# Varying an antibody Fv against polyketide cyclase

The target is a bacterial polyketide cyclase: MNVVDTLTIDAPRDRIFDTFADLTQWPRILPDTVGVEVLYHDGFNQEFTMTVLRPAGEETVHGFRYLRRPHQLELVQTTPPPIMTYMNGVWDFTTNQDGSTVVTASRVFELRSVEDGGPAGDEAQFAEKLRGLLHHNLTLFKEAIENA

The starting Fv, numbered sequentially along each chain, is: VH: EVQLLESGGGLVQPGGSLRLSCAASGFDVDDSDLSWVRQAPGKGLEWVSSIYWLFPETYYADSVKGRFTISRDNSKNTLYLQMNSLRAEDTAVYYCARQRGFKGRNPGPSEVWGQGTTVTVSS VL: QAVLTQPASLSASPGASASLTCTLRSGIGVDIHAVYWYQQKPGSPPQYLLRYKSESNKQQGSGVPSRFSGSKDASANAGILLISGLQSEDEADYYCMIATTNENVFGGGTKLTVL

A model of the two together, with the target as the first chain:
Amino acid sequence: MNVVDTLTIDAPRDRIFDTFADLTQWPRILPDTVGVEVLYHDGFNQEFTMTVLRPAGEETVHGFRYLRRPHQLELVQTTPPPIMTYMNGVWDFTTNQDGSTVVTASRVFELRSVEDGGPAGDEAQFAEKLRGLLHHNLTLFKEAIENA
Amino acid sequence: EVQLLESGGGLVQPGGSLRLSCAASGFDVDDSDLSWVRQAPGKGLEWVSSIYWLFPETYYADSVKGRFTISRDNSKNTLYLQMNSLRAEDTAVYYCARQRGFKGRNPGPSEVWGQGTTVTVSS
Amino acid sequence: QAVLTQPASLSASPGASASLTCTLRSGIGVDIHAVYWYQQKPGSPPQYLLRYKSESNKQQGSGVPSRFSGSKDASANAGILLISGLQSEDEADYYCMIATTNENVFGGGTKLTVL
């Protein structure tokens, strides 16, 4: 399954990319992200953990990011959400002629079967909720970058 | 205005059942993380149960697992707590709460609590 | 041993500061947990005050005055709620909370008296 969302941010592409690439900014921008640890960083590759709030408890996820400055940031998550067998992501950054940047976020994932703990009901409705989360997170980055 | 209103409390005998309701206004229950927290008379706060907005995940304190069930009805914009096999130690004021800014369309530190509904489990 | 331990009561004078402690059980490190703080006045539901993990990872509740702040004492394995410039309306019960694996755990609460 694949979900995609797009948002225009009124800032230069390099600045937007660098904000997304700097994991230490994420707890400030995303209020549900309560902590980040960068385990490895060489300018092109990142290994990290990220602690996110859940309704009960906190969840720490582990992943790798691949930085193709200034146009693409790829995420490979080794700890997918419990209802999924995997979830990976990409951010693409494209410069408009007016100097603003189009940011496209995508996720590729597979849902578990219901007997293995996957969601009951319509997969399309579930994908729409996940796309809404992507849009919300892009909006928070837009606000942080444009009002900085 | 974001508001939560609990109802359904009352007097019940041990081993009985009761369903609490929490009517929400100003936001959608299916877009928010919601919790039940209880407070026994003269005692502190105890977390009871939570429901996740995005994934079909529910969470329970060990003291209530297998006896209590959290659910929501999106058409009525209402959170429920079904309480079965009630015990004297379940006597408390039960609050529902929207947890601050976890998910949904309204990010930020705005946590909202209801006024509570009283459950008394007594012979 | 309780997961979180708070003193049952604390008294302080108007205008002074109060330091409320929340001590984590041995084997649970305060450094890796965000400590959440709640205020409850008699007859009212609890209200969220703030959350503190570190100076770079903290959050003030909506409408909560800046005289309320969080910190940690690593040597005591404790979260701390500091209330400066105490006012009579700060007289309340105060609860700490942490998230553990798949649950939330509250402390027993501290009754703050402002005399």

All structures here are predicted, and every binding outcome is computed from them rather than measured.

## The heavy-chain loops around target P55 and H136

If the binder carried heavy-chain Q99->W, would its binding get stronger? No, it is predicted to weaken instead. In CDR-H3, Q99 rests against target P55 and hydrogen-bonds to its backbone. With tryptophan, the complex has no reliable predicted arrangement, perhaps because the bulky ring fits poorly in these surroundings. The starting design remains the reference, the best so far.

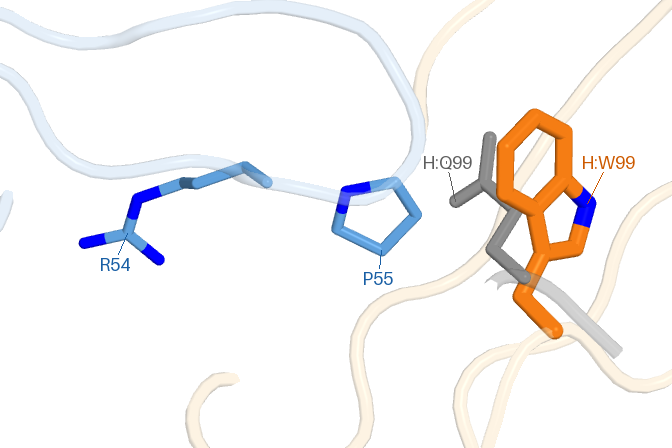
Heavy-chain Q99->W beside target R54 and P55, with the old side chain gray, the new one orange and target residues blue. Here and below, any dashes link polar atoms that lie close in one sampled model; a bond that most other predictions lack is treated as absent in the text.

What's the verdict on heavy-chain K103->G? Favourable: predicted binding improves. This CDR-H3 lysine has no lasting contact with the target, whereas glycine makes a backbone hydrogen bond to target H136. Glycine's flexibility may let the loop turn towards that partner. This variant becomes the reference.

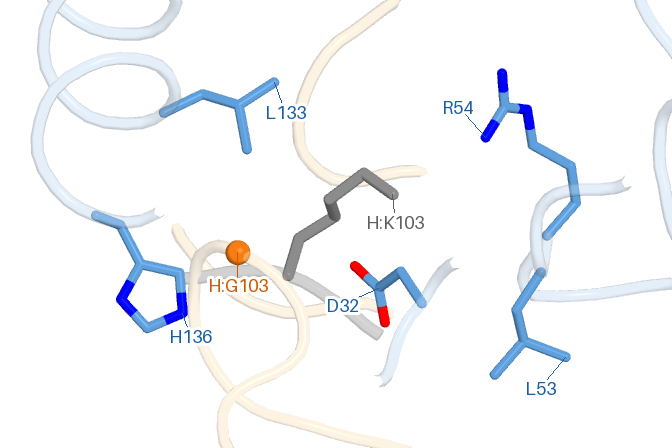
Heavy-chain K103->G with target D32, L53, R54, L133 and H136.

Is complex formation favoured or disfavoured by heavy-chain Y52->D? Neither; the prediction is about the same. The CDR-H2 tyrosine lies against target R54 and P55 and hydrogen-bonds to R54, while aspartate keeps only the P55 contact. New light-chain contacts with target P27, P31 and L53 may offset the loss. The reference keeps tyrosine.

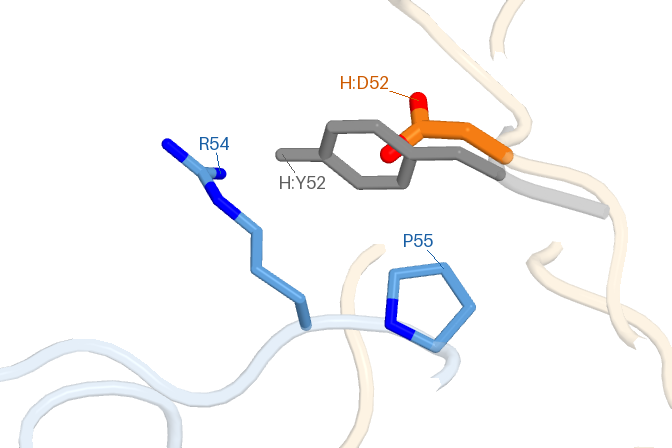
Heavy-chain Y52->D beside target R54 and P55.

How does heavy-chain Q99->W + light-chain A34->V affect the bound state? The modelled bound state is stabilised, and both substitutions join the reference. Tryptophan gives up the hydrogen bond to target P55 and only grazes that residue. In CDR-L1, an alanine that brushes target E58 becomes a valine nestled against target V34, a good hydrophobic match. Light-chain R51 gains a salt bridge to target D32 and a hydrogen bond to the P31 backbone, while light-chain N57 moves its hydrogen bond from target V34 to T33.

It is tempting to credit valine, given the first step. But valine is not tested alone, and tryptophan now shares its loop with heavy-chain G103.

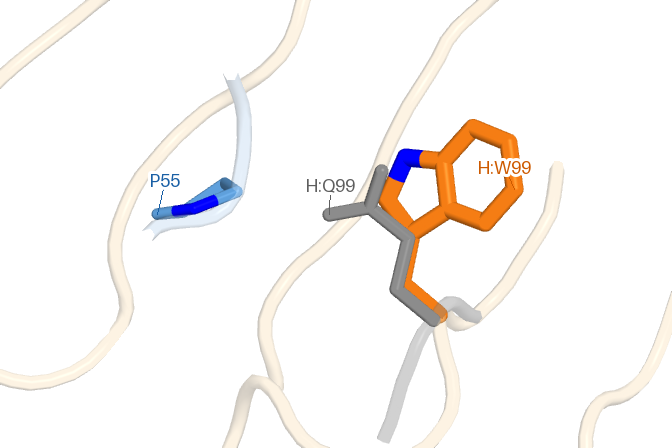
Heavy-chain Q99->W beside target P55.

Would heavy-chain G104->D + S110->F make binding stronger? No, predicted binding weakens greatly, and the reference stands. In CDR-H3, position 104 skims target H136 before and after, and position 110 has no consistent partner either way. The binder shifts, however, gaining CDR-H3 contacts with target P31, D32 and R54. It loses the light-chain R51 salt bridge and the hold of light-chain N57 on target T33 and V34. A reshaped loop may be displacing the light chain.

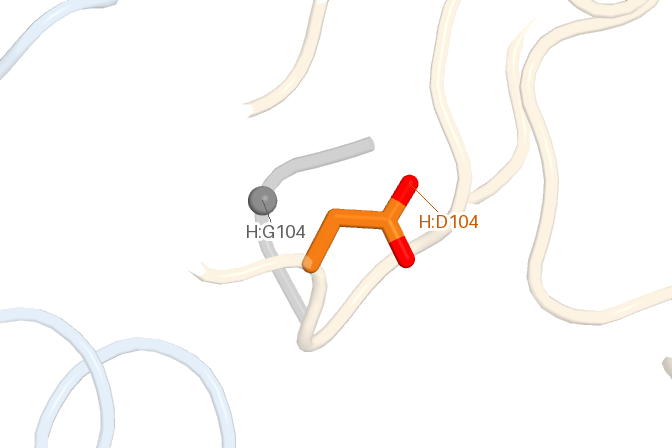
Heavy-chain G104->D, with the old binder laid onto the new pose and no target residue close enough to draw.

What's the verdict on heavy-chain D33->R? Unfavourable, with far weaker predicted binding. The CDR-H1 aspartate sits against target P55, and the arginine variant cannot be placed with confidence. A long, positive side chain may crowd this spot or repel target R54. Aspartate stays.

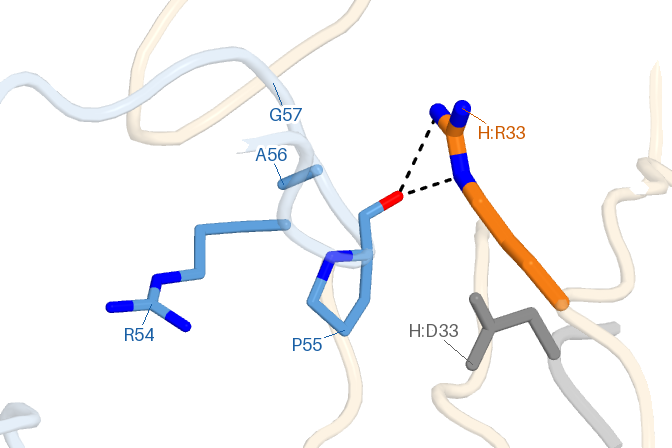
Heavy-chain D33->R with target R54, P55, A56 and G57.

## The CDR-H2 and CDR-L1 contacts

Is complex formation favoured or disfavoured by heavy-chain F55->D + G104->D? Strongly disfavoured in the prediction, so neither is kept. In CDR-H2, F55 covers a hydrophobic patch of target I83, M84 and F126, while G104 in CDR-H3 hardly reaches target H136. The variant has no dependable pose. Putting a charge against that oily patch is the likelier problem, though this step cannot separate the two substitutions.

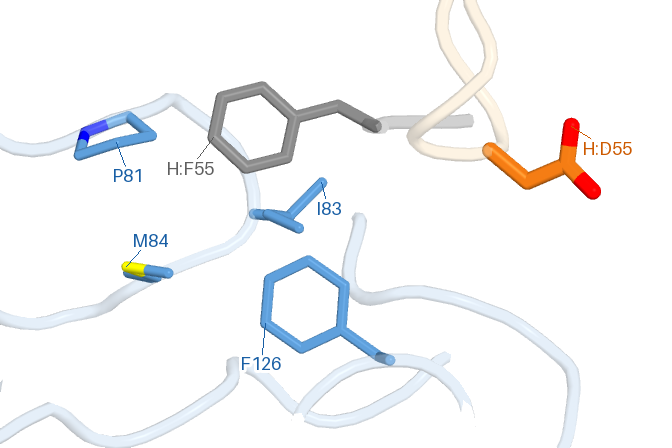
Heavy-chain F55->D laid onto the earlier pose, with target P81, I83, M84 and F126.

How would you characterise the impact of heavy-chain Y52->D on the current reference? The modelled bound state is essentially unaltered, and tyrosine stays. Aspartate again keeps target P55 and loses R54, this time with no gains elsewhere. That suggests the tyrosine's interaction with R54 adds little.

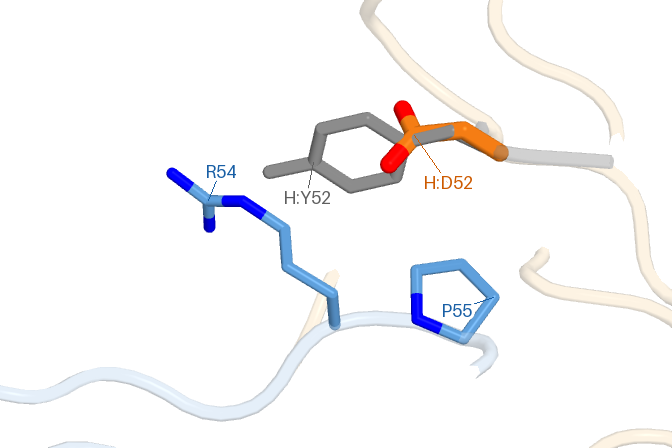
Heavy-chain Y52->D next to target R54 and P55.

If the binder carried heavy-chain L54->I, would it bind more strongly? No, binding is expected to weaken, so leucine stays. This CDR-H2 leucine leans on target K129, and isoleucine touches L130 and L133 as well. The extra contacts don't explain the result, although branching next to the backbone might strain the loop.

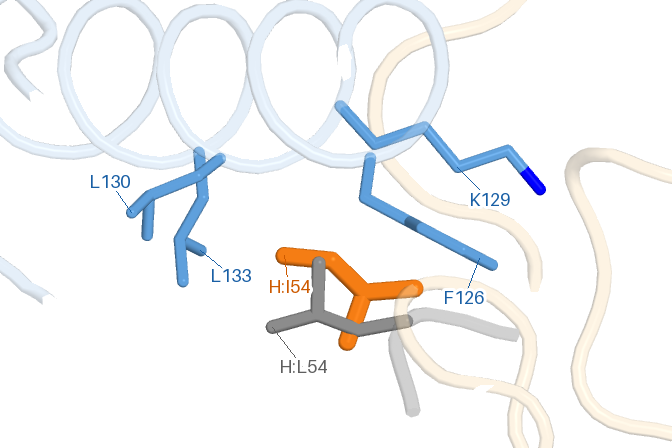
Heavy-chain L54->I with target F126, K129, L130 and L133.

What's the verdict on light-chain V34->F? Unfavourable, with weaker computed binding. Phenylalanine keeps the contact with target V34 and adds L53, and light-chain T100 gains a backbone hydrogen bond to target E58. But light-chain R51 loses its salt bridge to target D32, and light-chain N57 lets go of target T33 and V34. The larger ring may push these neighbours out of position. The reference keeps valine.

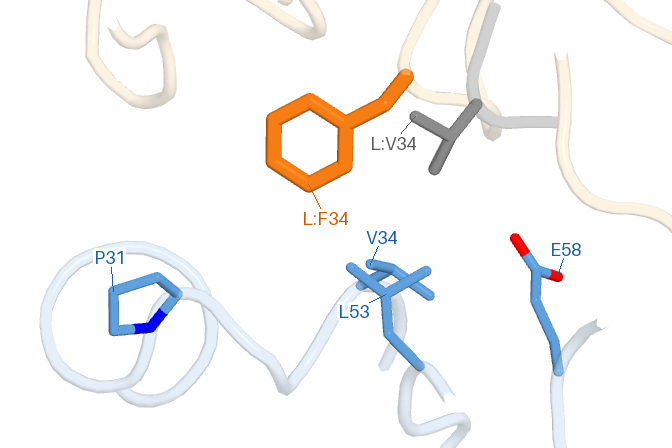
Light-chain V34->F with target P31, V34, L53 and E58.

Does heavy-chain L54->T favour or disfavour complex formation? It is predicted to disfavour it heavily, and is dropped. Where leucine meets target K129, threonine leaves the binder's placement uncertain. Threonine branches near the backbone as isoleucine does, and is also smaller and more polar, so both shape and hydrophobicity probably matter here.

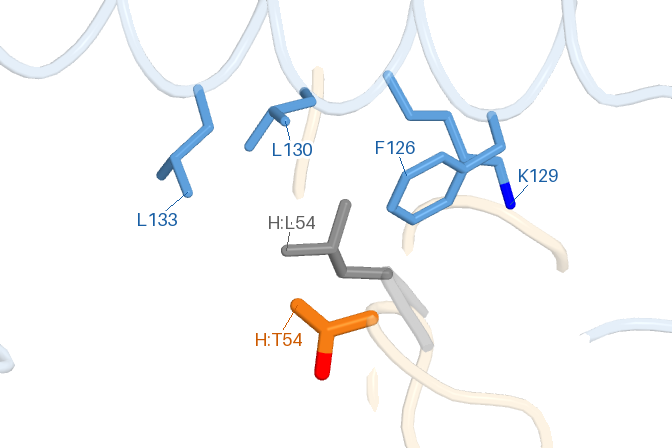
Heavy-chain L54->T laid onto the earlier pose, with target F126, K129, L130 and L133.

What does light-chain H33->K do to the bound state? It stabilises the predicted complex, which becomes the reference. The CDR-L1 histidine has no regular partner, but lysine forms a salt bridge with target E58, probably helped by its length and positive charge. In CDR-L3, T100 and T101 also gain backbone-to-backbone hydrogen bonds with that glutamate, though light-chain N57 no longer rests on target V34.

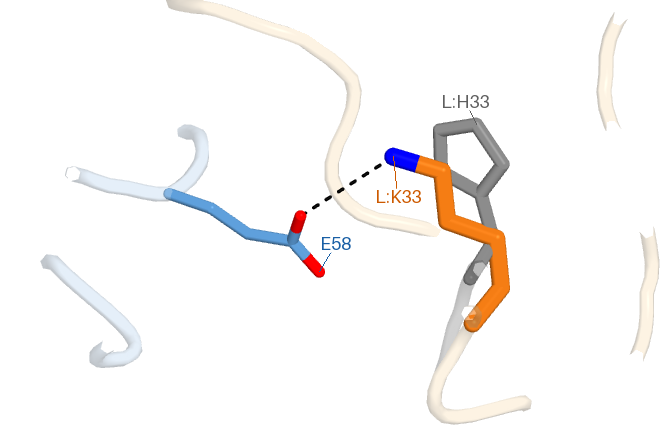
Light-chain H33->K beside target E58.

## The heavy-chain loops near target H136 and I83

Would heavy-chain G104->D alone strengthen binding? No, predicted binding stays about the same, and glycine remains. Glycine just brushes target G132 in this reference, and aspartate just brushes target H136. This tolerance points to heavy-chain S110->F and F55->D as the likelier causes of the earlier paired losses, although the reference has since changed.

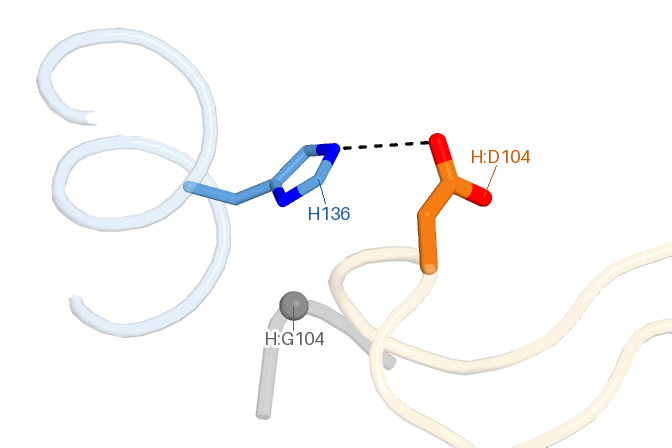
Heavy-chain G104->D near target H136, with the old binder laid onto the new pose.

What's the verdict on heavy-chain P56->V + R105->H? Unfavourable: modelled binding is much weaker, and neither is kept. The CDR-H2 proline touches target I83, a contact that valine loses. Position 105 in CDR-H3 makes no sustained contact with either side chain. Proline's rigid ring may also help to position its neighbour, heavy-chain F55.

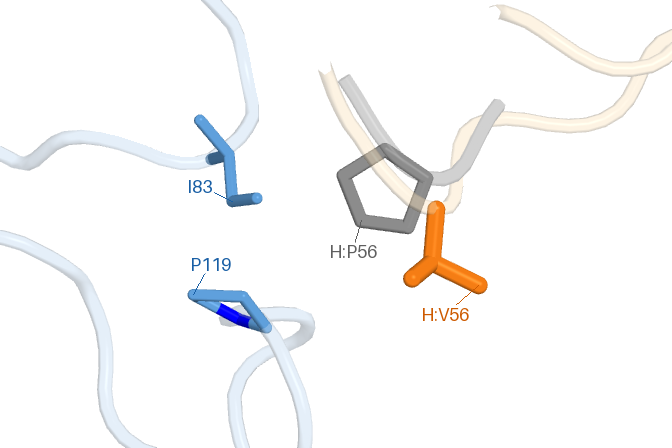
Heavy-chain P56->V with target I83 and P119.

Is complex formation favoured or disfavoured by heavy-chain R105->S? Neither; predicted formation is largely unaffected, and the reference stands. Neither arginine nor serine holds on to the target. That casts suspicion on the loss of proline in the previous step, though histidine is not tested alone.

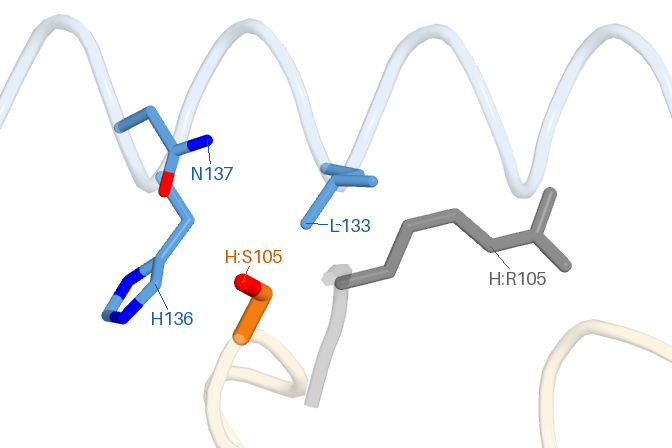
Heavy-chain R105->S near target L133, H136 and N137, with the old binder laid onto the new pose.

## The interface as a whole

The best design carries heavy-chain Q99->W + K103->G and light-chain H33->K + A34->V. It is predicted to bind far better than the start, with a confidently modelled interface.

Its sequence is: VH: EVQLLESGGGLVQPGGSLRLSCAASGFDVDDSDLSWVRQAPGKGLEWVSSIYWLFPETYYADSVKGRFTISRDNSKNTLYLQMNSLRAEDTAVYYCARWRGFGGRNPGPSEVWGQGTTVTVSS VL: QAVLTQPASLSASPGASASLTCTLRSGIGVDIKVVYWYQQKPGSPPQYLLRYKSESNKQQGSGVPSRFSGSKDASANAGILLISGLQSEDEADYYCMIATTNENVFGGGTKLTVL

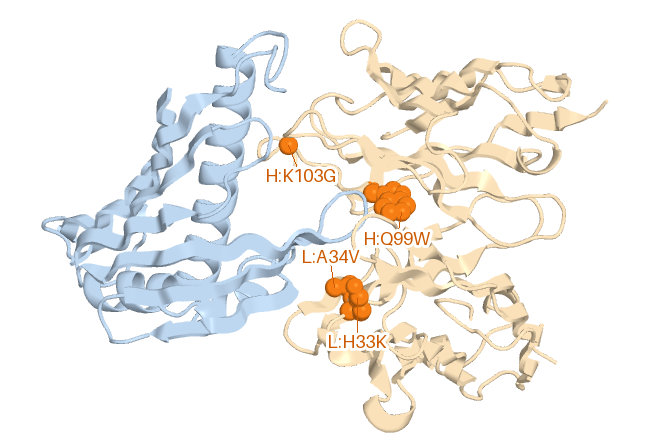
The whole final complex, with the target pale blue, the binder pale orange and side chains that differ from the start as orange spheres.

On the heavy chain, the predictions favour a hydrophobic CDR-H2, with W53 and L54 against target K129, F55 on the patch around target I83 and F126, and proline at 56. Heavy-chain D33, S50, Y52 and Y59 surround target P55, although position 52 also accepts aspartate. In CDR-H3, glycine is preferred to lysine at 103, while 104 tolerates aspartate and 105 serine.

They also favour complementary charges: light-chain K33 for target E58, light-chain R51 and heavy-chain R100 for target D32, and heavy-chain D30 for target K129. Only the first pairing is probed by a substitution. Light-chain position 34 suits a modest hydrophobic side chain such as valine, with CDR-L3 hydrogen-bonding along the target backbone at P55, G57 and E58.

The predictions argue against arginine at heavy-chain 33, isoleucine or threonine at heavy-chain 54, and a large ring at light-chain 34. With less certainty, they also discourage a negative charge at heavy-chain 55, valine at 56 and phenylalanine at 110. Heavy-chain W99 depends on context, appearing in an improved design only alongside heavy-chain G103 and light-chain V34.